A patch of protein surface that mixes positive and negative side chains poses an awkward problem: a binder must find partners for those charges while making up for the water it displaces. The site here was such a patch, formed by strands and loops of a DUF192 domain-containing protein from the Microgenomates group, and the binder was a nanobody. All structures and binding effects described were predicted by computation, and none was an experimental finding.

Target sequence: MKIFNQTKDTWISENIREAVSFSESFSDRLLGMLKTSHIGGVMLKTRFGIHTFFMKNPIDVVVLDNNFKVVKISTVKPNCLFFWNPKYFLVLELSQGTVKKTKTEIGNYLKITP

Starting nanobody: EVQLVESGGGVVQPGGSLRLSCVASRITSPLNFMAWYRQTPGNQRDWLATIRSSGRTNYADSVKGRFTVSRDNAKNTVYLQMNSLRPEDTALYYCRDNDRDYWGQGTLVTVSS

Predicted structure:
């Protein structure tokens, strides 16, 4: 899958992986992020927060609404929990610095393509 | 300091068309990455379209196929052609220079029967 920031005319990822299932297991989240490295990133469908336990590096987290509009952005340190308004369930986990490099801001519209 | 002035707003019936203009002045280098936004009361400005000096364009899904952004570099002007207007298109429309982060004052579009 590819993710493009239409508002900023920037590519966020050309090789993002959708997580097969929402996992409450720490090892599944850790494996998902480690397998993709900081280049590809991971897309999750979850309302109940994410964790960065056992991660070695910070990540950029982007929360989207149903129209792929950015509603929250944060850089999350290792061994932390991160929460948002649970009405939103589309979440991008990206390598640290991706948000800054792509100039992604709250209110931007993303496009996801196969 | 760049100065952007929008014009062409007005009252139009549903299904109608309007063409907005954004004229830039006091520029020291050519316009490059320009955008159109709109704002309804109580909401943040909402992105509609972008255009680069190359002519590359991007559109929000809400306006794709109905709105067309274009430019005339000789006149330092960016246009927004709005067709098939709906009542929900009623808003204050802004031009933005994305590179310099300047905004115009806005032009009001009202779509009402």

Residues are numbered sequentially along each chain, not by an antibody scheme. At the outset, the binder's CDR loops faced target Lys8 and Asp9. In the binder's framework, Trp47 rested on target Gln6, Thr7 and Tyr109, while Asp46 formed a salt bridge with target Lys69 and a hydrogen bond with Tyr109. Every substitution was made in the binder, on the running best, initially this starting design.

The first variant combined F33R, N58T and Y59H. In CDR1, Phe33 had lain against target Lys8 and Asp9; in CDR2, Asn58 had hydrogen-bonded to Asp9 and Tyr59 had grazed target Gln6. The variant's affinity was estimated to be far lower than that of the running best. No reliable binding arrangement emerged, though an arginine beside the target's lysine may have brought repulsion.

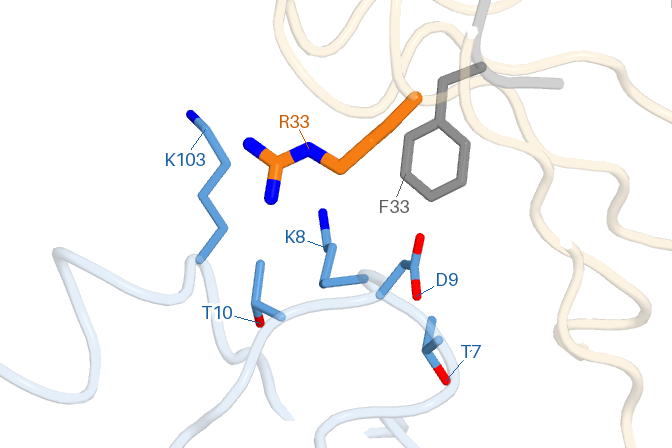
F33R near target Lys8 and Asp9, with the old side chain gray, the new one orange and target residues blue. Throughout, dashed lines are the polar contacts of just the one model drawn; the description keeps to bonds found in a majority of the models.

T50P and R56P both fell in CDR2, where Thr50 had brushed target Gln6 and Thr7, and Arg56 had formed a salt bridge with target Asp9. Versus the running best, this variant was predicted to be much the weaker binder, and it could not be placed with confidence. Proline lacks both arginine's charge and a backbone NH, so lost pairing or a distorted backbone could have been responsible.

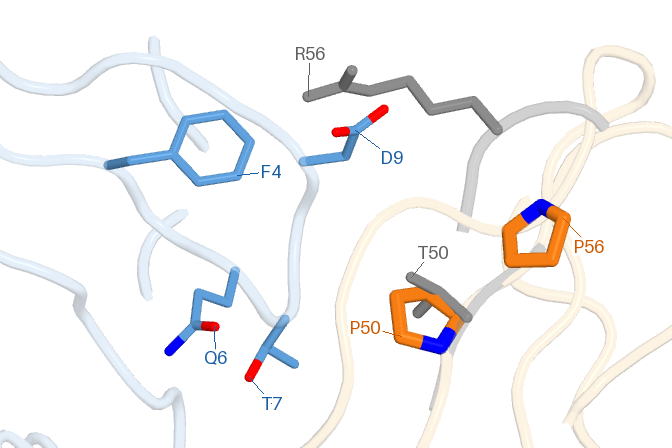
T50P and R56P overlaid on the earlier pose, near target Gln6, Thr7 and Asp9.

Next came F33L, N58H and N98D. Phe33 had touched target Lys8 and Asp9, Asn58 had bonded to Asp9, and Asn98 in CDR3 had only skimmed target Thr7. With these substitutions, the modelled complex was more stable, and the variant became the running best. Leu33 lay against Lys8, and Asp98 made a salt bridge to it. His58 kept the Asp9 bond and also contacted target Phe4 and Gln6, while binder Thr50 and Arg52 gained hydrogen bonds to the backbone of Thr7 and Asp9, respectively. Pairing the lysine's charge plausibly helped, although no substitution was tested alone.

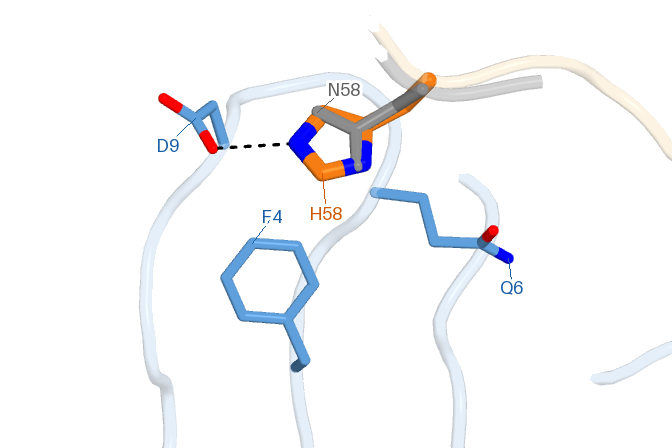
N58H beside target Phe4, Gln6 and Asp9.

L33I, Y59D and R96E followed. Leu33 had rested on target Lys8 and Tyr59 had grazed target Gln6; Arg96, in CDR3, had paired with target Glu105 while sitting near the like charge of Lys8. The prediction against the running best came out far worse. The binder adopted a different pose, with Ile33 brushing target Arg47 and Phe48, Glu96 pairing with target Lys87, and Asp59 making no lasting contact. Reversing the charge opposite Glu105 may have disfavored the original arrangement.

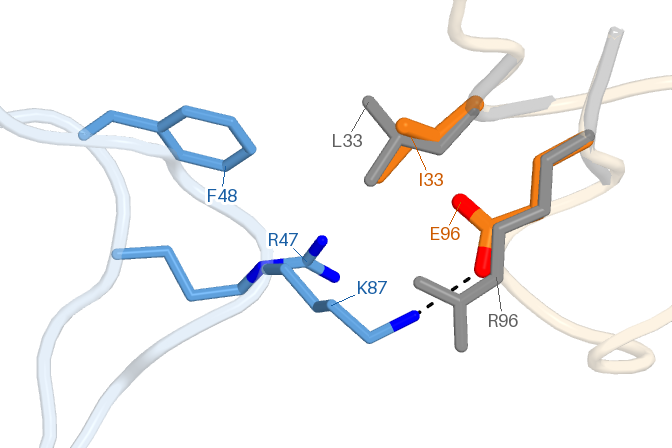
L33I and R96E near target Arg47, Phe48 and Lys87, with the old binder overlaid on the variant's pose.

Another variant joined L33I to T50D. Leu33 had contacted target Lys8, and Thr50 had sat against target Thr7, bonding to its backbone. Affinity was estimated to fall far below that of the running best, with no dependable pose. A carboxylate is costly to bury and cannot donate a hydrogen bond as threonine does, which may have mattered.

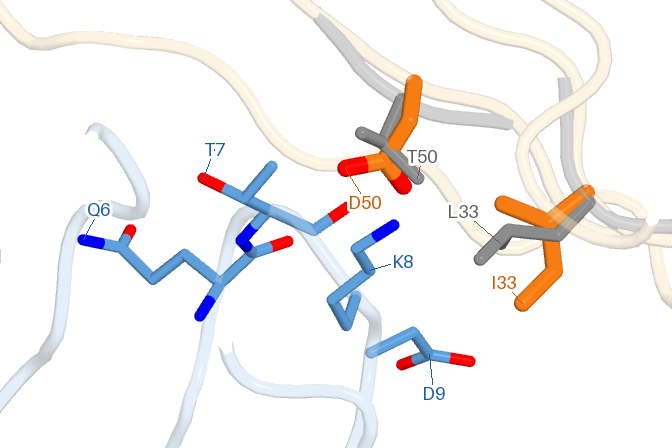
L33I and T50D overlaid on the earlier pose, near target Thr7 and Lys8.

L33I was then paired with D101G, altering the leucine on target Lys8 and a CDR3 aspartate that had no consistent target contact. Versus the running best, this was predicted to be the weaker binder. Ile33 scarcely reached Lys8, and binder Arg52 lost its bond to the backbone of target Asp9. Isoleucine branches closer to the backbone than leucine and perhaps fitted less well, though the glycine could have acted indirectly.

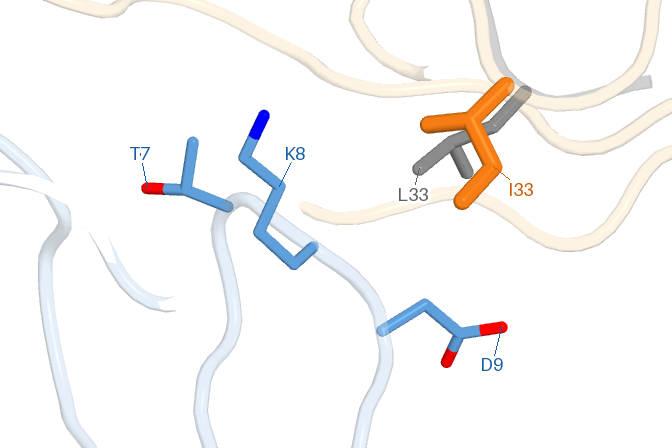
L33I beside target Thr7, Lys8 and Asp9.

R52E, D98A and D99N changed charged residues. Arg52 in CDR2 had held target Asp9 by side chain and backbone, while Asp98 and Asp99 in CDR3 had paired with target Lys8 and Lys103, respectively. Given these substitutions, the complex was expected to be much less stable, and its geometry was uncertain. The likely cause was losing these salt bridges while turning an acid toward Asp9.

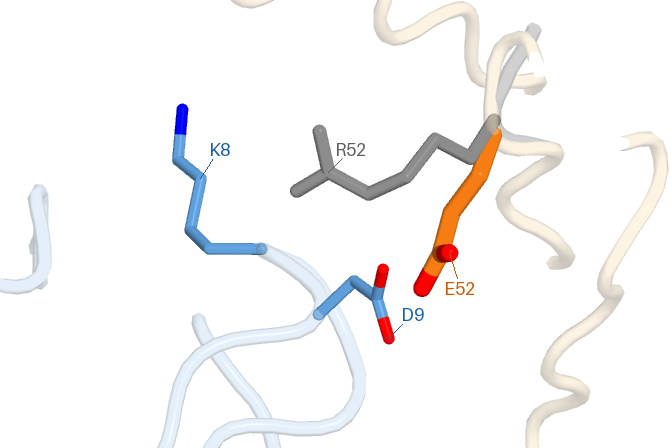
R52E overlaid on the earlier pose, near target Lys8 and Asp9.

In the variant with L33I, S53A and D98N, the replaced Leu33 and Asp98 had both engaged target Lys8, whereas Ser53 in CDR2 had no regular partner. It was predicted to bind less well than the running best. Ile33 only brushed Lys8 and target Asp9, Asn98 bonded to the backbone of target Thr7, and binder Asp46 no longer packed against target Tyr109. The neutral amide's new bond apparently did not make up for the lost salt bridge and looser packing.

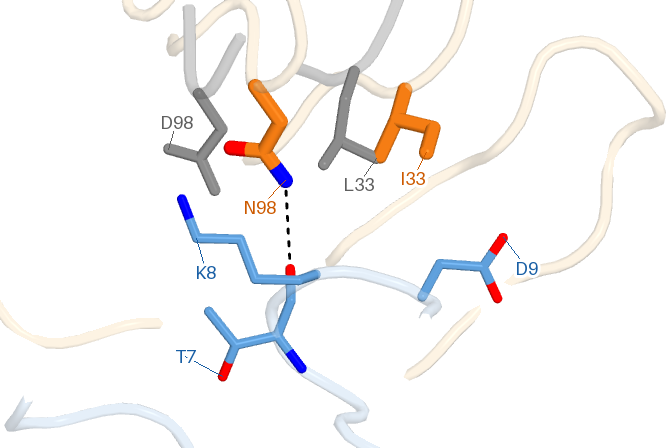
L33I and D98N beside target Thr7, Lys8 and Asp9.

L33M and D98E lengthened the leucine and aspartate that had lain against target Lys8. The variant's affinity was estimated to be lower than that of the running best. Met33 kept its contact and Glu98 kept the salt bridge, but the glutamate no longer packed on the lysine and came close to target Glu105. Its extra methylene may therefore have carried the charge too near another acid.

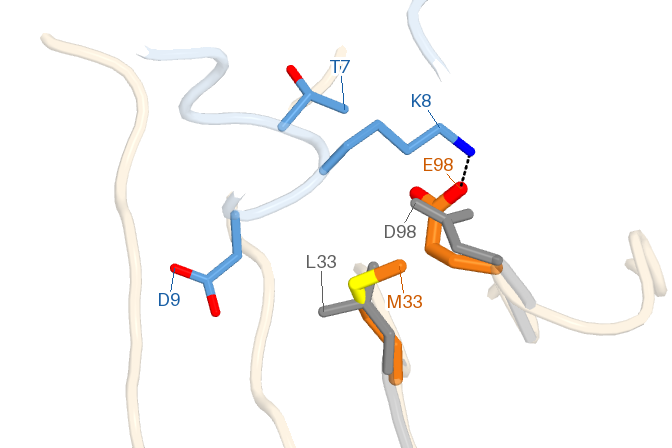
L33M and D98E beside target Thr7, Lys8 and Asp9.

H58Y and D98L replaced the histidine touching target Phe4, Gln6 and Asp9 and the aspartate paired with target Lys8. Versus the running best, the variant was modelled as a far weaker binder, without a trustworthy placement. Leucine could not balance the lysine's charge, and tyrosine may have been too bulky.

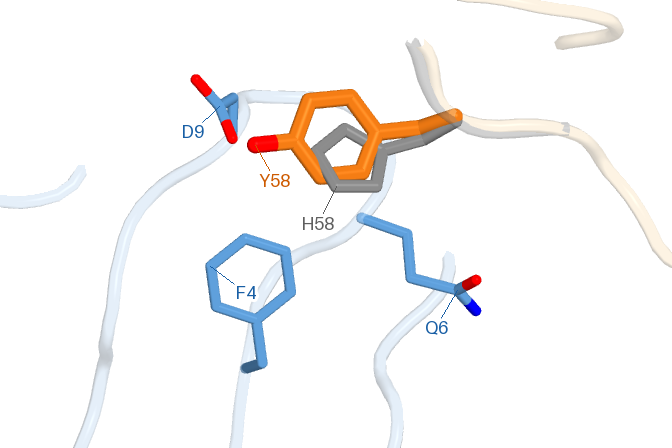
H58Y overlaid on the earlier pose, near target Phe4, Gln6 and Asp9.

L33F, Y59N and R96G altered residues that had rested on target Lys8, grazed target Gln6 and paired with target Glu105, respectively. With them, the complex was predicted to be far less stable, and no clear docking emerged. Phenylalanine had been accommodated in the starting design, which casts suspicion on the other substitutions, particularly the loss of the arginine.

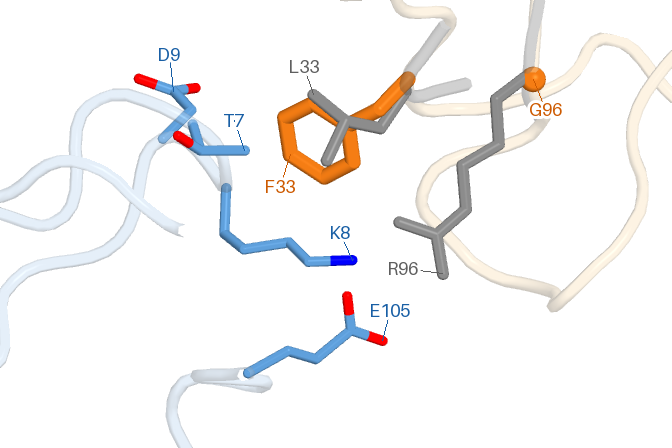
L33F and R96G overlaid on the earlier pose, near target Lys8 and Glu105.

L33D, R52V and Y59L came together next. Leu33 had contacted target Lys8, Arg52 had gripped target Asp9, and Tyr59 had skimmed target Gln6. The computed outcome was far worse than for the running best, and the binder's position was unresolved. Valine could not reproduce the arginine's polar bonds, and the new acid may have sat uncomfortably near Asp9.

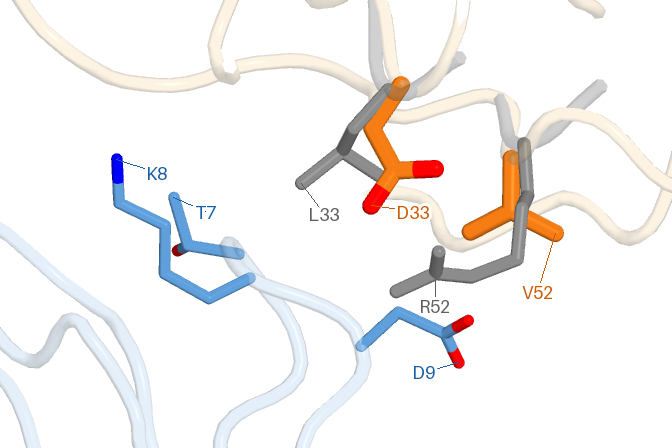
L33D and R52V overlaid on the earlier pose, near target Lys8 and Asp9.

L33D also appeared with D99E, changing the leucine on target Lys8 and the aspartate paired with target Lys103. Estimated affinity was far below that of the running best, with no convincing pose. Since D99E preserved charge, Asp33 was the likelier culprit: a lysine's stem is hydrocarbon, so an acid need not suit every position beside it.

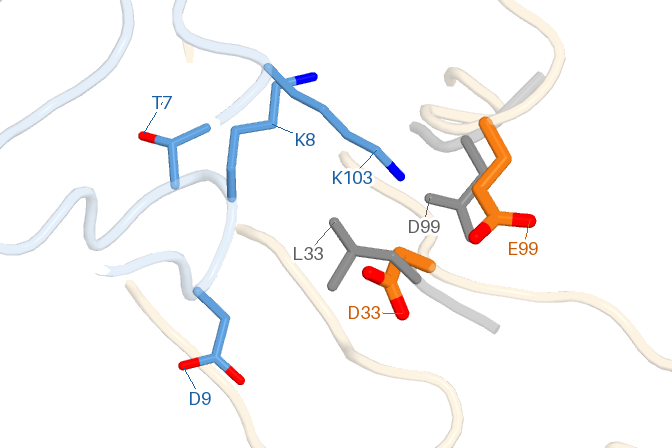
L33D and D99E near target Lys8, Asp9 and Lys103.

L33M and R52G changed the leucine against target Lys8 and the arginine holding target Asp9. Versus the running best, this variant was expected to bind much more weakly, and it found no settled placement. Met33 had been compatible with the pose earlier, so removing the arginine side chain probably did most of the damage.

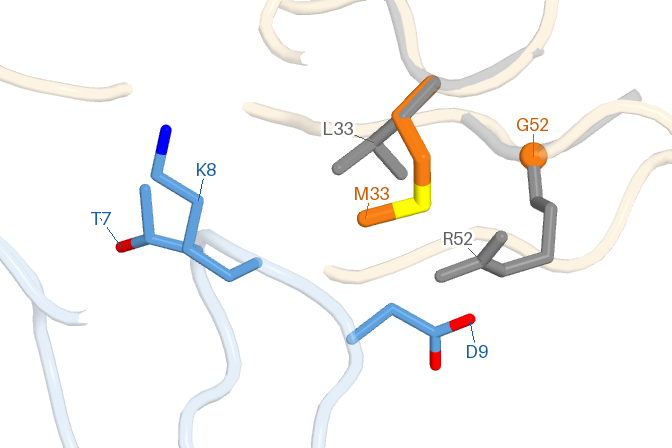
L33M and R52G overlaid on the earlier pose, near target Lys8 and Asp9.

H58Y, R96H and D98Y were then combined. His58 had touched target Phe4, Gln6 and Asp9, while Arg96 and Asp98 had paired with target Glu105 and Lys8, respectively. The resulting complex was modelled as far less stable and could not be reliably arranged. Exchanging charged CDR3 residues for largely neutral rings presumably sacrificed their salt bridges.

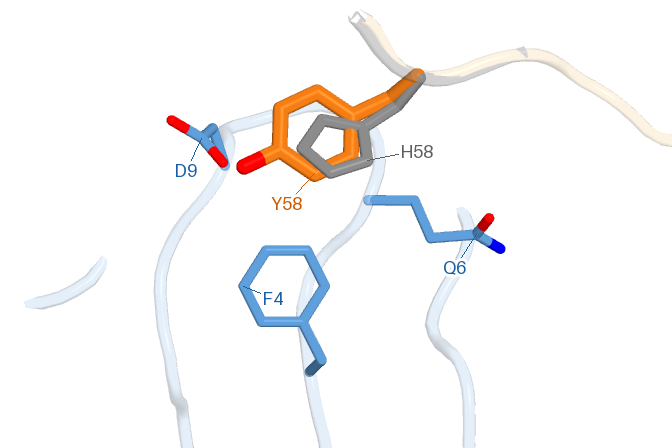
H58Y overlaid on the earlier pose, near target Phe4, Gln6 and Asp9.

Y59G and R96H replaced the tyrosine grazing target Gln6 and the arginine paired with target Glu105. The prediction was far worse than for the running best, leaving the pose in doubt. Histidine is shorter than arginine and mostly uncharged, so it may have failed to engage Glu105, though glycine could also have loosened CDR2.

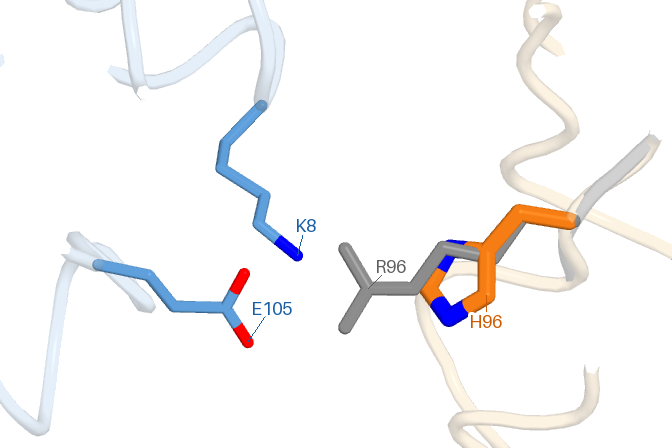
R96H overlaid on the earlier pose, near target Lys8 and Glu105.

R52Y, R56T and H58Y altered CDR2 residues that had all bonded to target Asp9, with His58 also touching target Phe4 and Gln6. The variant's affinity was estimated to be much lower than that of the running best, and no credible pose was found. Losing the arginines probably left Asp9 without a countercharge.

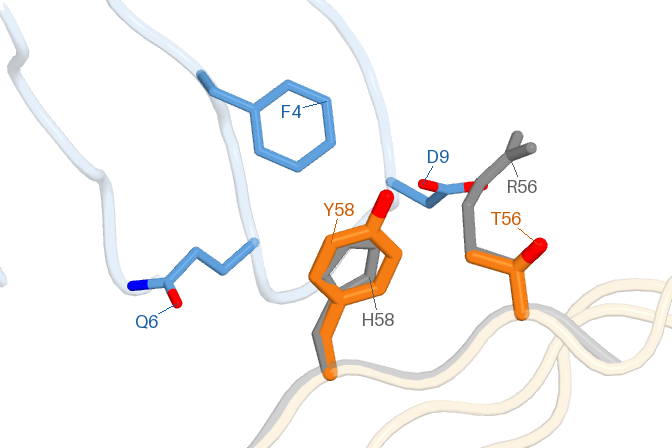
R56T and H58Y overlaid on the earlier pose, near target Phe4, Gln6 and Asp9.

H58N and Y59L replaced the histidine against target Phe4, Gln6 and Asp9 and the tyrosine skimming Gln6. Versus the running best, this variant was predicted to be the stronger binder, and it took over that role. The restored Asn58 lay against Phe4 and Gln6, kept the Asp9 bond and added one to the Gln6 backbone, while Leu59 only grazed Gln6. The compact amide may have suited this polar spot, but Asn58 had lacked that backbone bond in the starting design, so its surroundings probably contributed.

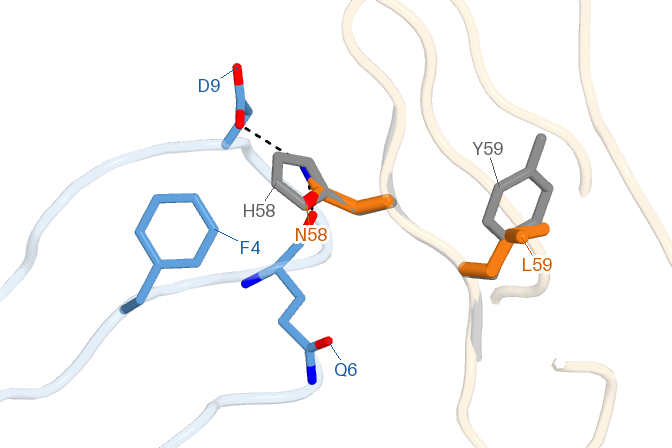
H58N and Y59L beside target Phe4, Gln6 and Asp9.

That variant was the overall best, differing from the start by F33L, Y59L and N98D. It was predicted to bind far better than the starting nanobody, with moderate confidence in the modelled interface.

Final nanobody: EVQLVESGGGVVQPGGSLRLSCVASRITSPLNLMAWYRQTPGNQRDWLATIRSSGRTNLADSVKGRFTVSRDNAKNTVYLQMNSLRPEDTALYYCRDDDRDYWGQGTLVTVSS

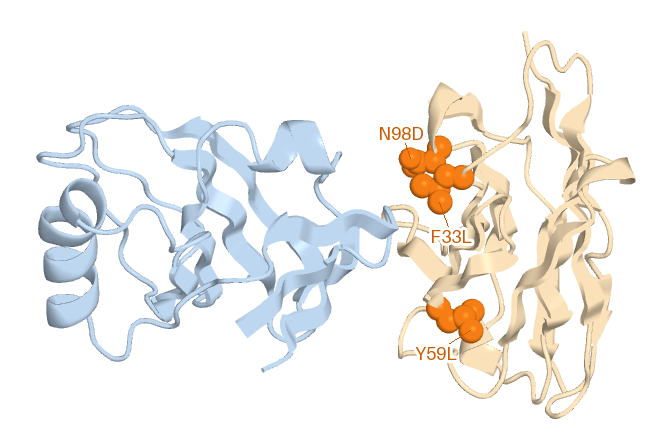
The whole final complex, with the target pale blue, the binder pale orange and side chains differing from the start as orange spheres.

For this target, the predictions favored a binder that matched the charges on and around the stretch from Gln6 to Asp9. Binder Arg52 and Arg56 paired with target Asp9, and binder Leu33 and the short acid Asp98 flanked target Lys8. Binder Arg96 and Asp99 met target Glu105 and Lys103, respectively. Small polar residues, binder Thr50 and Asn58, bonded to the target backbone, and binder position 59 accepted leucine. Framework Asp46 and Trp47 supported the interface near target Tyr109 but were never varied.

The predictions disfavored removing those arginines, neutralizing or lengthening Asp98, placing a charge or isoleucine at binder position 33, and introducing proline or aspartate at 50 or tyrosine at 58. Because substitutions always came in groups, these preferences remain inferences about each position.